Interviewer: The target is a Post-SET domain-containing protein from Actinomycetota: MGAREERLGANEALFREVNEHVAEVAEQFIAGESPMEFSCECGDGACVEKIAMTVDEYEAVRAKATQFAVVPGHEVPDIERVVERHPNYLVIEKQDPDAEEVARETDPRT

The starting nanobody, numbered sequentially, is: EVQLVESGGGVVQPGGSLRLSCVASRIISRIHLMAWYRQTPGNQRDWLATINSFGLHVYADSVKGRFTVSRDNAKNTVYLQMNSLRPEDTALYYCRDIQGSYWGQGTLVTVSS

The two are predicted to dock like this:
Amino acid sequence: MGAREERLGANEALFREVNEHVAEVAEQFIAGESPMEFSCECGDGACVEKIAMTVDEYEAVRAKATQFAVVPGHEVPDIERVVERHPNYLVIEKQDPDAEEVARETDPRT
Amino acid sequence: EVQLVESGGGVVQPGGSLRLSCVASRIISRIHLMAWYRQTPGNQRDWLATINSFGLHVYADSVKGRFTVSRDNAKNTVYLQMNSLRPEDTALYYCRDIQGSYWGQGTLVTVSS
């Protein structure tokens, strides 16, 4: 297990958990068609970027434990690949075995 | 199964401080995502803060600037430092191991003049 991959994964998991709280609020008060501000789910602990996504778009990303939504340019190509490109965000999927393990261990939906 | 034991609750005056501790019975993952919640009677548990095993942390807006979450991995312990306490902070405080969805039994904080 590489320390870099573990740190990136731990940071991504925390941002994803924050986004679970955003989604929970949106489901209580707002129709799922209005965009909400979600945190960028990249591995940079200093990242403060937000992504405008509808709850439906967010839920599509959460359907797989190894997928995350990030601001364009925040992807880490050696351990993940871009599987969807949108104007304001990318959906990435972890490819490195250690990164996949972290993503699954911290999956908020299991 | 992981057991979580919260401690450090008590009665404190408004403006005071308390430090809560949460001790885990064992290490269950190298990535150990822990959170603090609180609950008042008749309400759902409110999320307060989350911390990962590398020390990155985030706070709910209601406590940002007043509460600080930290952890000591060698002791399997997570802390919540609560400053500038207010009567509305009176609640039962829980820690949670997010990956296993384990909860502690809670520690009571009462803020009253």

Designer: Every structure here, and every gain, loss or tie, is a computational estimate rather than a measurement.

Interviewer: The first mutant combines L33M in the binder's CDR1 with F54L in CDR2. L33 touches target A13 and L14, while F54 lies against target E6, R7 and A10. Favourable or unfavourable?

Designer: Strongly unfavourable, by prediction. No reliable pose emerges. Leucine may cover that helix less well than a flat ring, but either swap could be responsible.

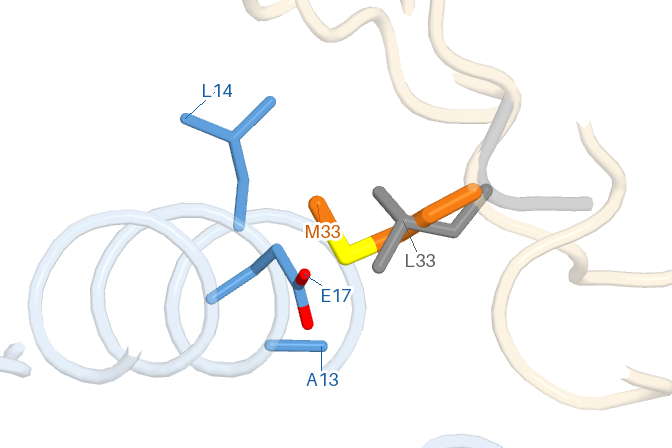
L33M overlaid on the parent's pose near target A13, L14 and E17, with the old side chain gray, the new orange and target residues blue. Here and below, any dashes link polar atoms that lie close in one sampled model; the text counts only contacts that most of the models share.

Interviewer: Now I31R with L33N, both in CDR1. I31 meets target E6, A10 and V102; L33 meets A13 and L14. Is predicted binding higher or lower?

Designer: Lower. R31 forms salt bridges with target E6, E101 and E105, and N33 hydrogen-bonds to E17. These apparently cannot replace the lost hydrophobic contacts. The binder's framework W47 also loses its hydrogen bond to target H21.

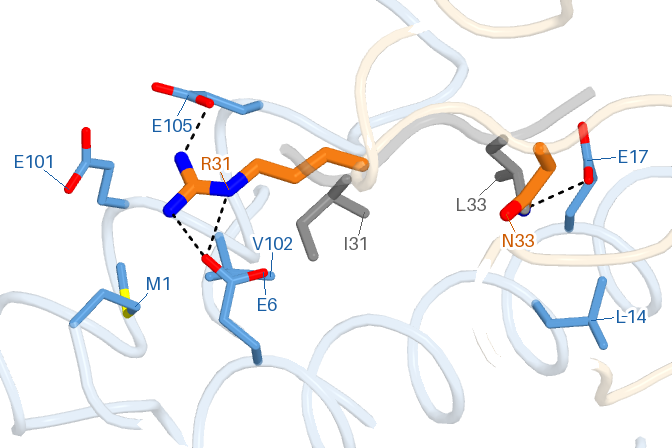
I31R and L33N near target E6, E17, E101 and E105.

Interviewer: Characterise F54L paired with I98P in CDR3, where the isoleucine rests against target E17.

Designer: Severely impaired binding is predicted, with no dependable pose. Both mutants carrying F54L fare this way, suggesting that the ring matters.

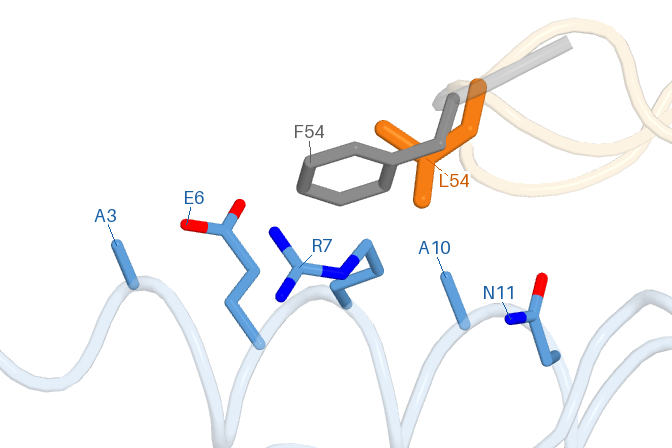
F54L near target E6, R7 and A10.

Interviewer: Choose a label for S53P with F54S. In CDR2, S53 grazes target A10, next to the ring covering E6, R7 and A10.

Designer: Highly detrimental in the model, which cannot place the binder convincingly. Serine offers little packing surface, and proline may distort the loop.

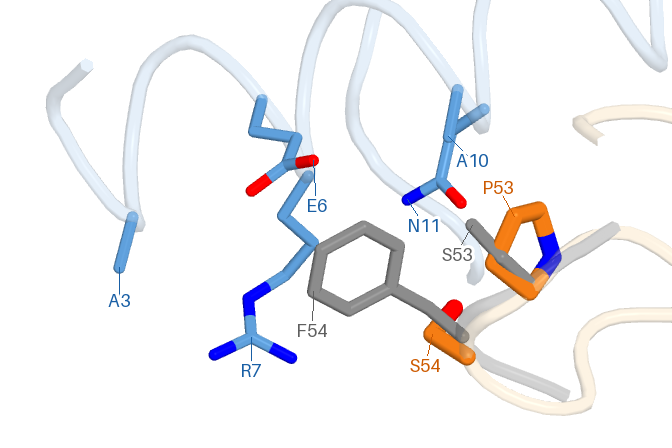
S53P and F54S overlaid on the parent's pose near target E6, R7 and A10.

Interviewer: Is N52S with S53N favourable? The binder's N52 hydrogen-bonds to target N11 and the A10 backbone, and touches L14; S53 only brushes A10.

Designer: The prediction is very unfavourable, without a trustworthy pose. Serine is probably too short to make both of asparagine's bonds.

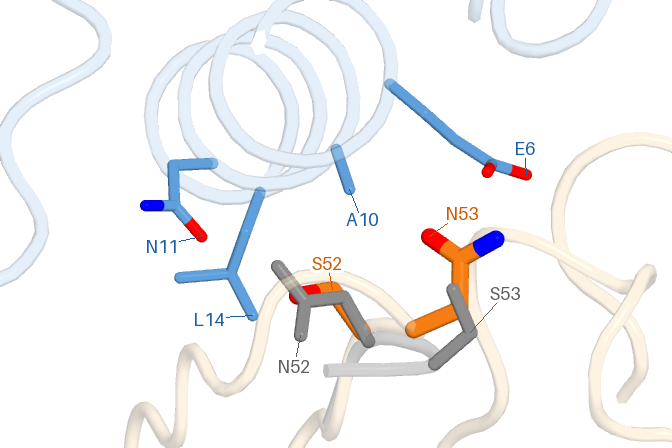
N52S and S53N overlaid on the parent's pose near target A10, N11 and L14.

Interviewer: Take S53N with S29K in CDR1, where the serine hydrogen-bonds to target E105. Higher or lower?

Designer: Predicted binding is higher, so this becomes the parent. K29 has no lasting contact and N53 still just skims A10, but binder L33 gains target E17, and W47 gains V18. Positive charge may suit this acidic surface, though the contacts give no clear explanation. Tolerance of N53 points to N52S as the earlier problem.

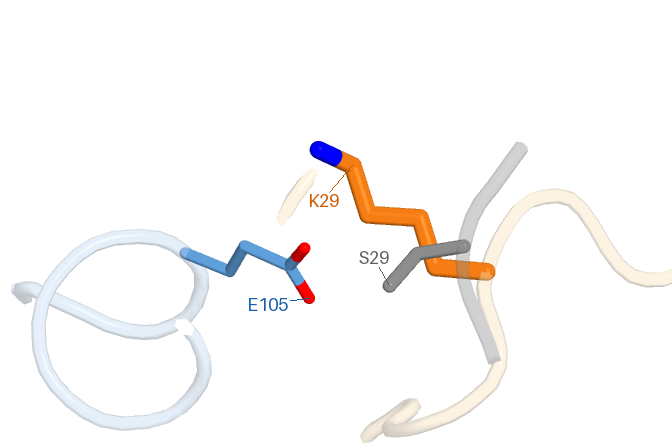
S29K near target E105.

Interviewer: What about R30M with F54N? In this parent, CDR1's R30 touches target M1 and E6 and forms salt bridges with E101 and E105. F54 still covers E6, R7 and A10.

Designer: Binding is expected to be badly impaired, and the pose is uncertain. Losing the charge, the ring or both could explain it.

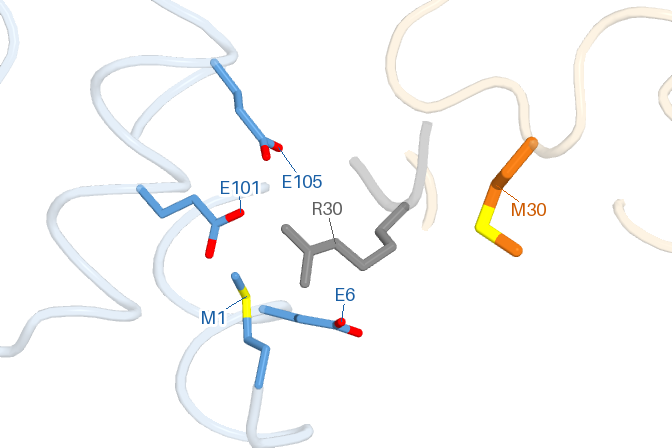
R30M overlaid on the parent's pose near target M1, E6, E101 and E105.

Interviewer: How would you label L33R with N52D? L33 contacts target A13, L14 and E17, and N52 bonds to A10 and N11.

Designer: Strongly detrimental, as modelled, with no credible pose. Both put charges near a hydrophobic patch, and aspartate's side chain cannot donate a hydrogen bond as asparagine's does.

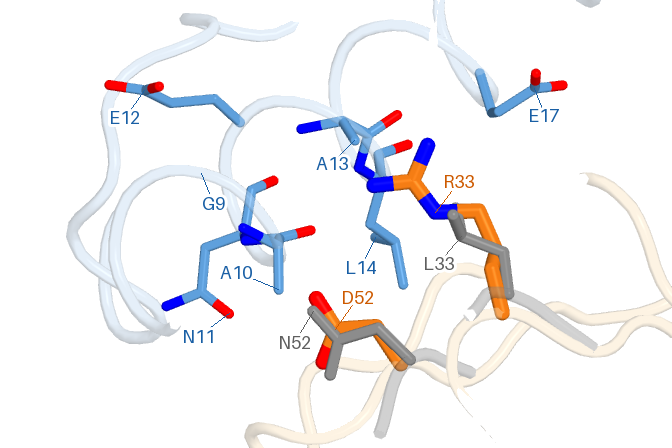
L33R and N52D overlaid on the parent's pose near target A10, N11, L14 and E17.

Interviewer: Those same binder positions, over target A10 to E17, now take L33I and N52Y. Favourable or not?

Designer: Markedly unfavourable in the prediction; again the placement is unreliable. Tyrosine may be too large for asparagine's niche, and isoleucine's branching may alter the fit.

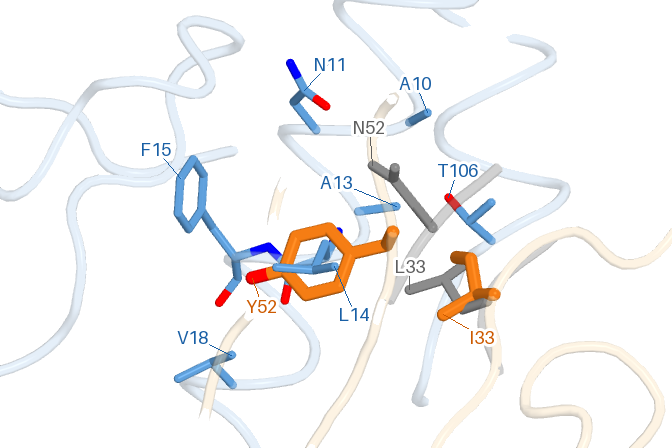
L33I and N52Y overlaid on the parent's pose near target A10, N11, A13 and L14.

Interviewer: Does R30K with N53S raise or lower binding? R30 pairs with target E101 and E105, while N53 hardly reaches A10.

Designer: It lowers predicted binding sharply, leaving no convincing pose. The starting design accommodates S53, so I suspect R30K. Arginine's broad, hydrogen-bonding tip may matter beyond its charge.

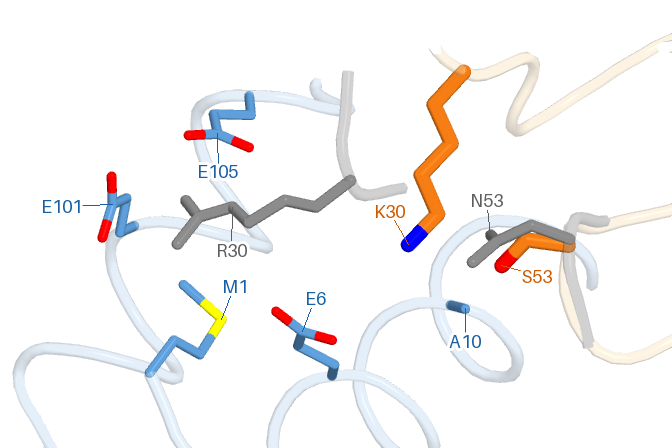
R30K and N53S overlaid on the parent's pose near target E6, A10, E101 and E105.

Interviewer: Characterise I31V with V58L. I31 sits among target E6, A10, V102 and T106; CDR2's V58 lies against L14 and V18.

Designer: Greatly impaired, the model says. The binder shifts, neither new residue holds a contact, and R30 loses its salt bridge to target E105. The larger leucine may crowd the helix, but the swaps are not separated.

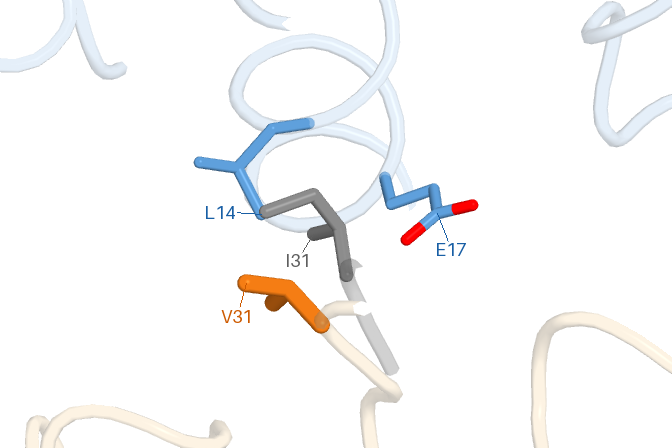
I31V near target L14 and E17, with the parent overlaid on the new pose.

Interviewer: Which label fits F54Y with L56N in CDR2? F54 covers target E6, R7 and A10, and L56 touches N11, L14, F15 and G45.

Designer: Beneficial, by prediction, and this is the new parent. Y54 keeps the ring's contacts and adds a hydrogen bond to target E6. N56 bonds to N11 and stays against G45, while binder V58 picks up F15. Either new bond could contribute.

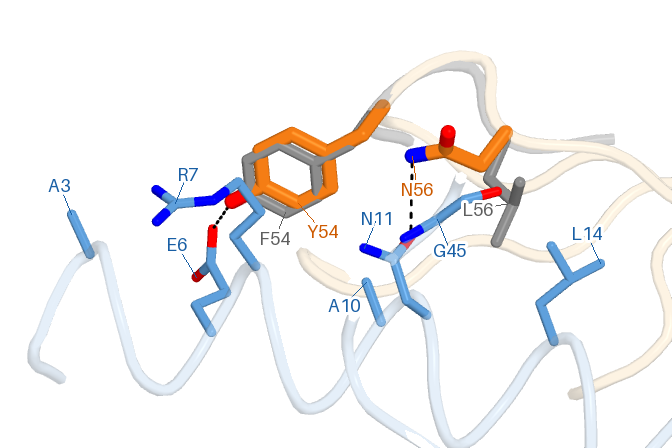
F54Y and L56N near target E6, R7, A10, N11 and G45.

Interviewer: Is N56L with Q99S favourable? N56 bonds to target N11, and CDR3's Q99 only skims E105 and T106.

Designer: It is predicted to be unfavourable. L56 regains target L14 and F15 but cannot bond to N11, and S99 remains marginal. Binder V58 loses F15, and W47 loses V18. The polar bond may be worth more than leucine's packing.

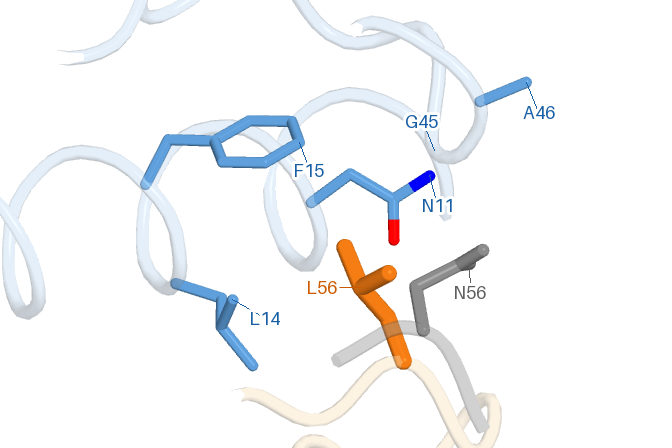
N56L near target N11, L14, F15 and G45.

Interviewer: And N56L with I98P, replacing the residues at target N11 and E17? Higher or lower?

Designer: Lower in the model. P98 keeps E17, but L56 again lacks the N11 bond, a plausible shared cause. CDR1 also readjusts: binder H32 gains a bond to target E105, while R30 and I31 slip off E6.

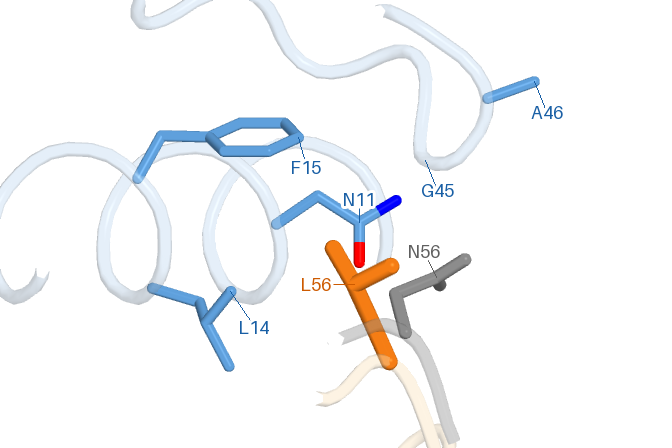
N56L near target N11, L14, F15 and G45.

Interviewer: Characterise I31A with N56M. I31 contacts target E6, A10, V102 and T106, and N56 bonds to N11.

Designer: Predicted binding is heavily impaired. A31 reaches only A10, and M56 packs much like leucine, without the hydrogen bond. An underfilled site at 31 probably compounds that loss.

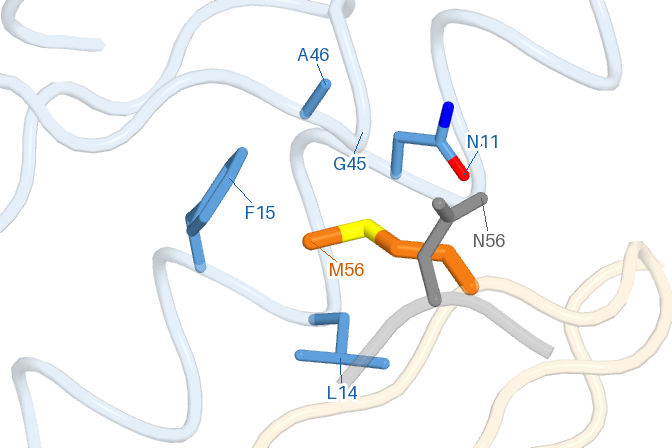
N56M near target N11, L14, F15 and G45.

Interviewer: Give a label to I31L with Y54F. I31 bridges target A10 and V102, and Y54 bonds to E6.

Designer: Very detrimental, as computed. L31 retains only V102, and F54 keeps its packing but loses the bond. Leucine matches isoleucine in size, so shape seems to matter at 31.

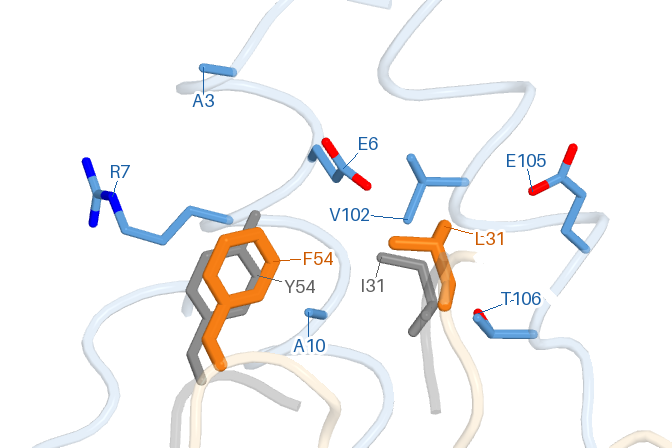
I31L and Y54F near target E6, R7, A10 and V102.

Interviewer: Is I31V with I98P favourable? I31 touches target E6, A10, V102 and T106, and I98 touches E17.

Designer: Favourable in the prediction, and it becomes the parent. V31 keeps all but T106, and P98 keeps E17. Binder Q99 now meets T106 and bonds to the D107 backbone. Valine preserves isoleucine's branching near the backbone, and proline may steady CDR3. Both appear earlier in poorer mutants, so their partners there may be to blame, or these two may work only together.

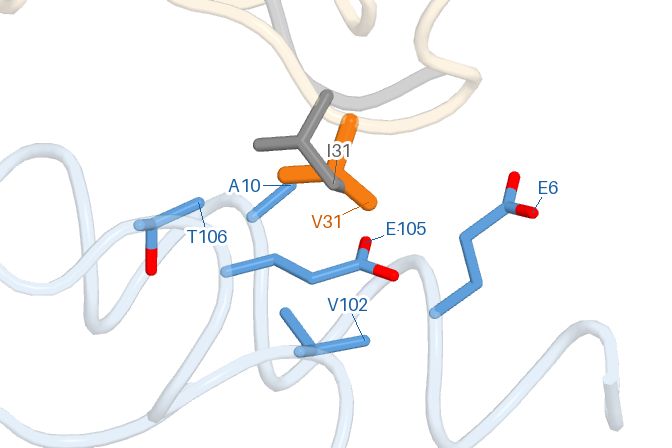
I31V near target E6, A10, V102 and T106.

Interviewer: Is binding higher or lower with R30Y and L33D? R30 now touches target M1 and forms a salt bridge with E6; L33 contacts A13, L14 and E17.

Designer: Far lower, by prediction, with no reliable pose. One swap removes a salt bridge, and the other probably puts an unwelcome negative charge beside target L14 and E17.

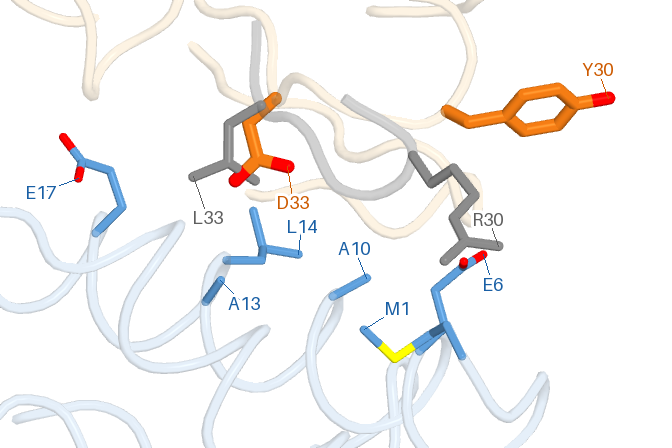
R30Y and L33D overlaid on the parent's pose near target E6, A13, L14 and E17.

Interviewer: Which design is best overall?

Designer: The one carrying S29K, I31V, S53N, F54Y, L56N and I98P. It is predicted to bind far better than the start, with a confidently modelled interface.

Its sequence is: EVQLVESGGGVVQPGGSLRLSCVASRIIKRVHLMAWYRQTPGNQRDWLATINNYGNHVYADSVKGRFTVSRDNAKNTVYLQMNSLRPEDTALYYCRDPQGSYWGQGTLVTVSS

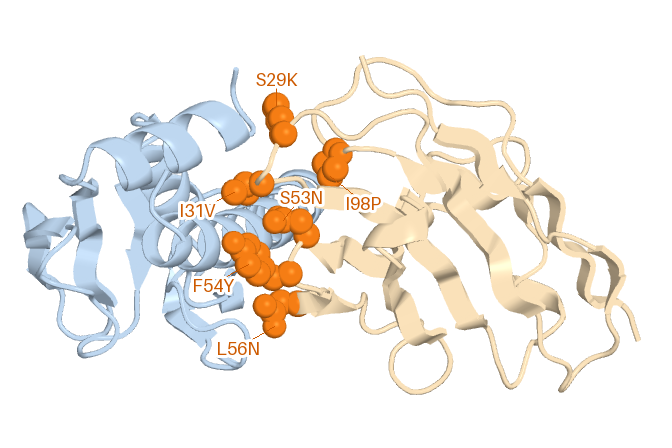
The final complex, with the target pale blue, the binder pale orange and side chains differing from the start as orange spheres.

Interviewer: What does this target want from a binder?

Designer: The predictions favour hydrophobic cover along the target helix from A10 to H21, with well-placed polar partners. Binder L33 covers target A13, L14 and E17; V58 covers L14, F15 and V18; and W47 meets V18 and H21. Position 31 suits valine or isoleucine, between target A10 and V102.

For polar contacts, they favour binder R30 and Y54 at target E6, with the ring lying over R7 and A10, and asparagines at 52 and 56 bonding to target N11. In CDR3, P98 fits against target E17 while Q99 reaches T106 and D107.

They argue against losing the ring at 54, replacing R30, L33 or N52, enlarging V58, or putting a hydrophobic residue back at 56. Since every swap comes in a pair, these single-position preferences remain inferences.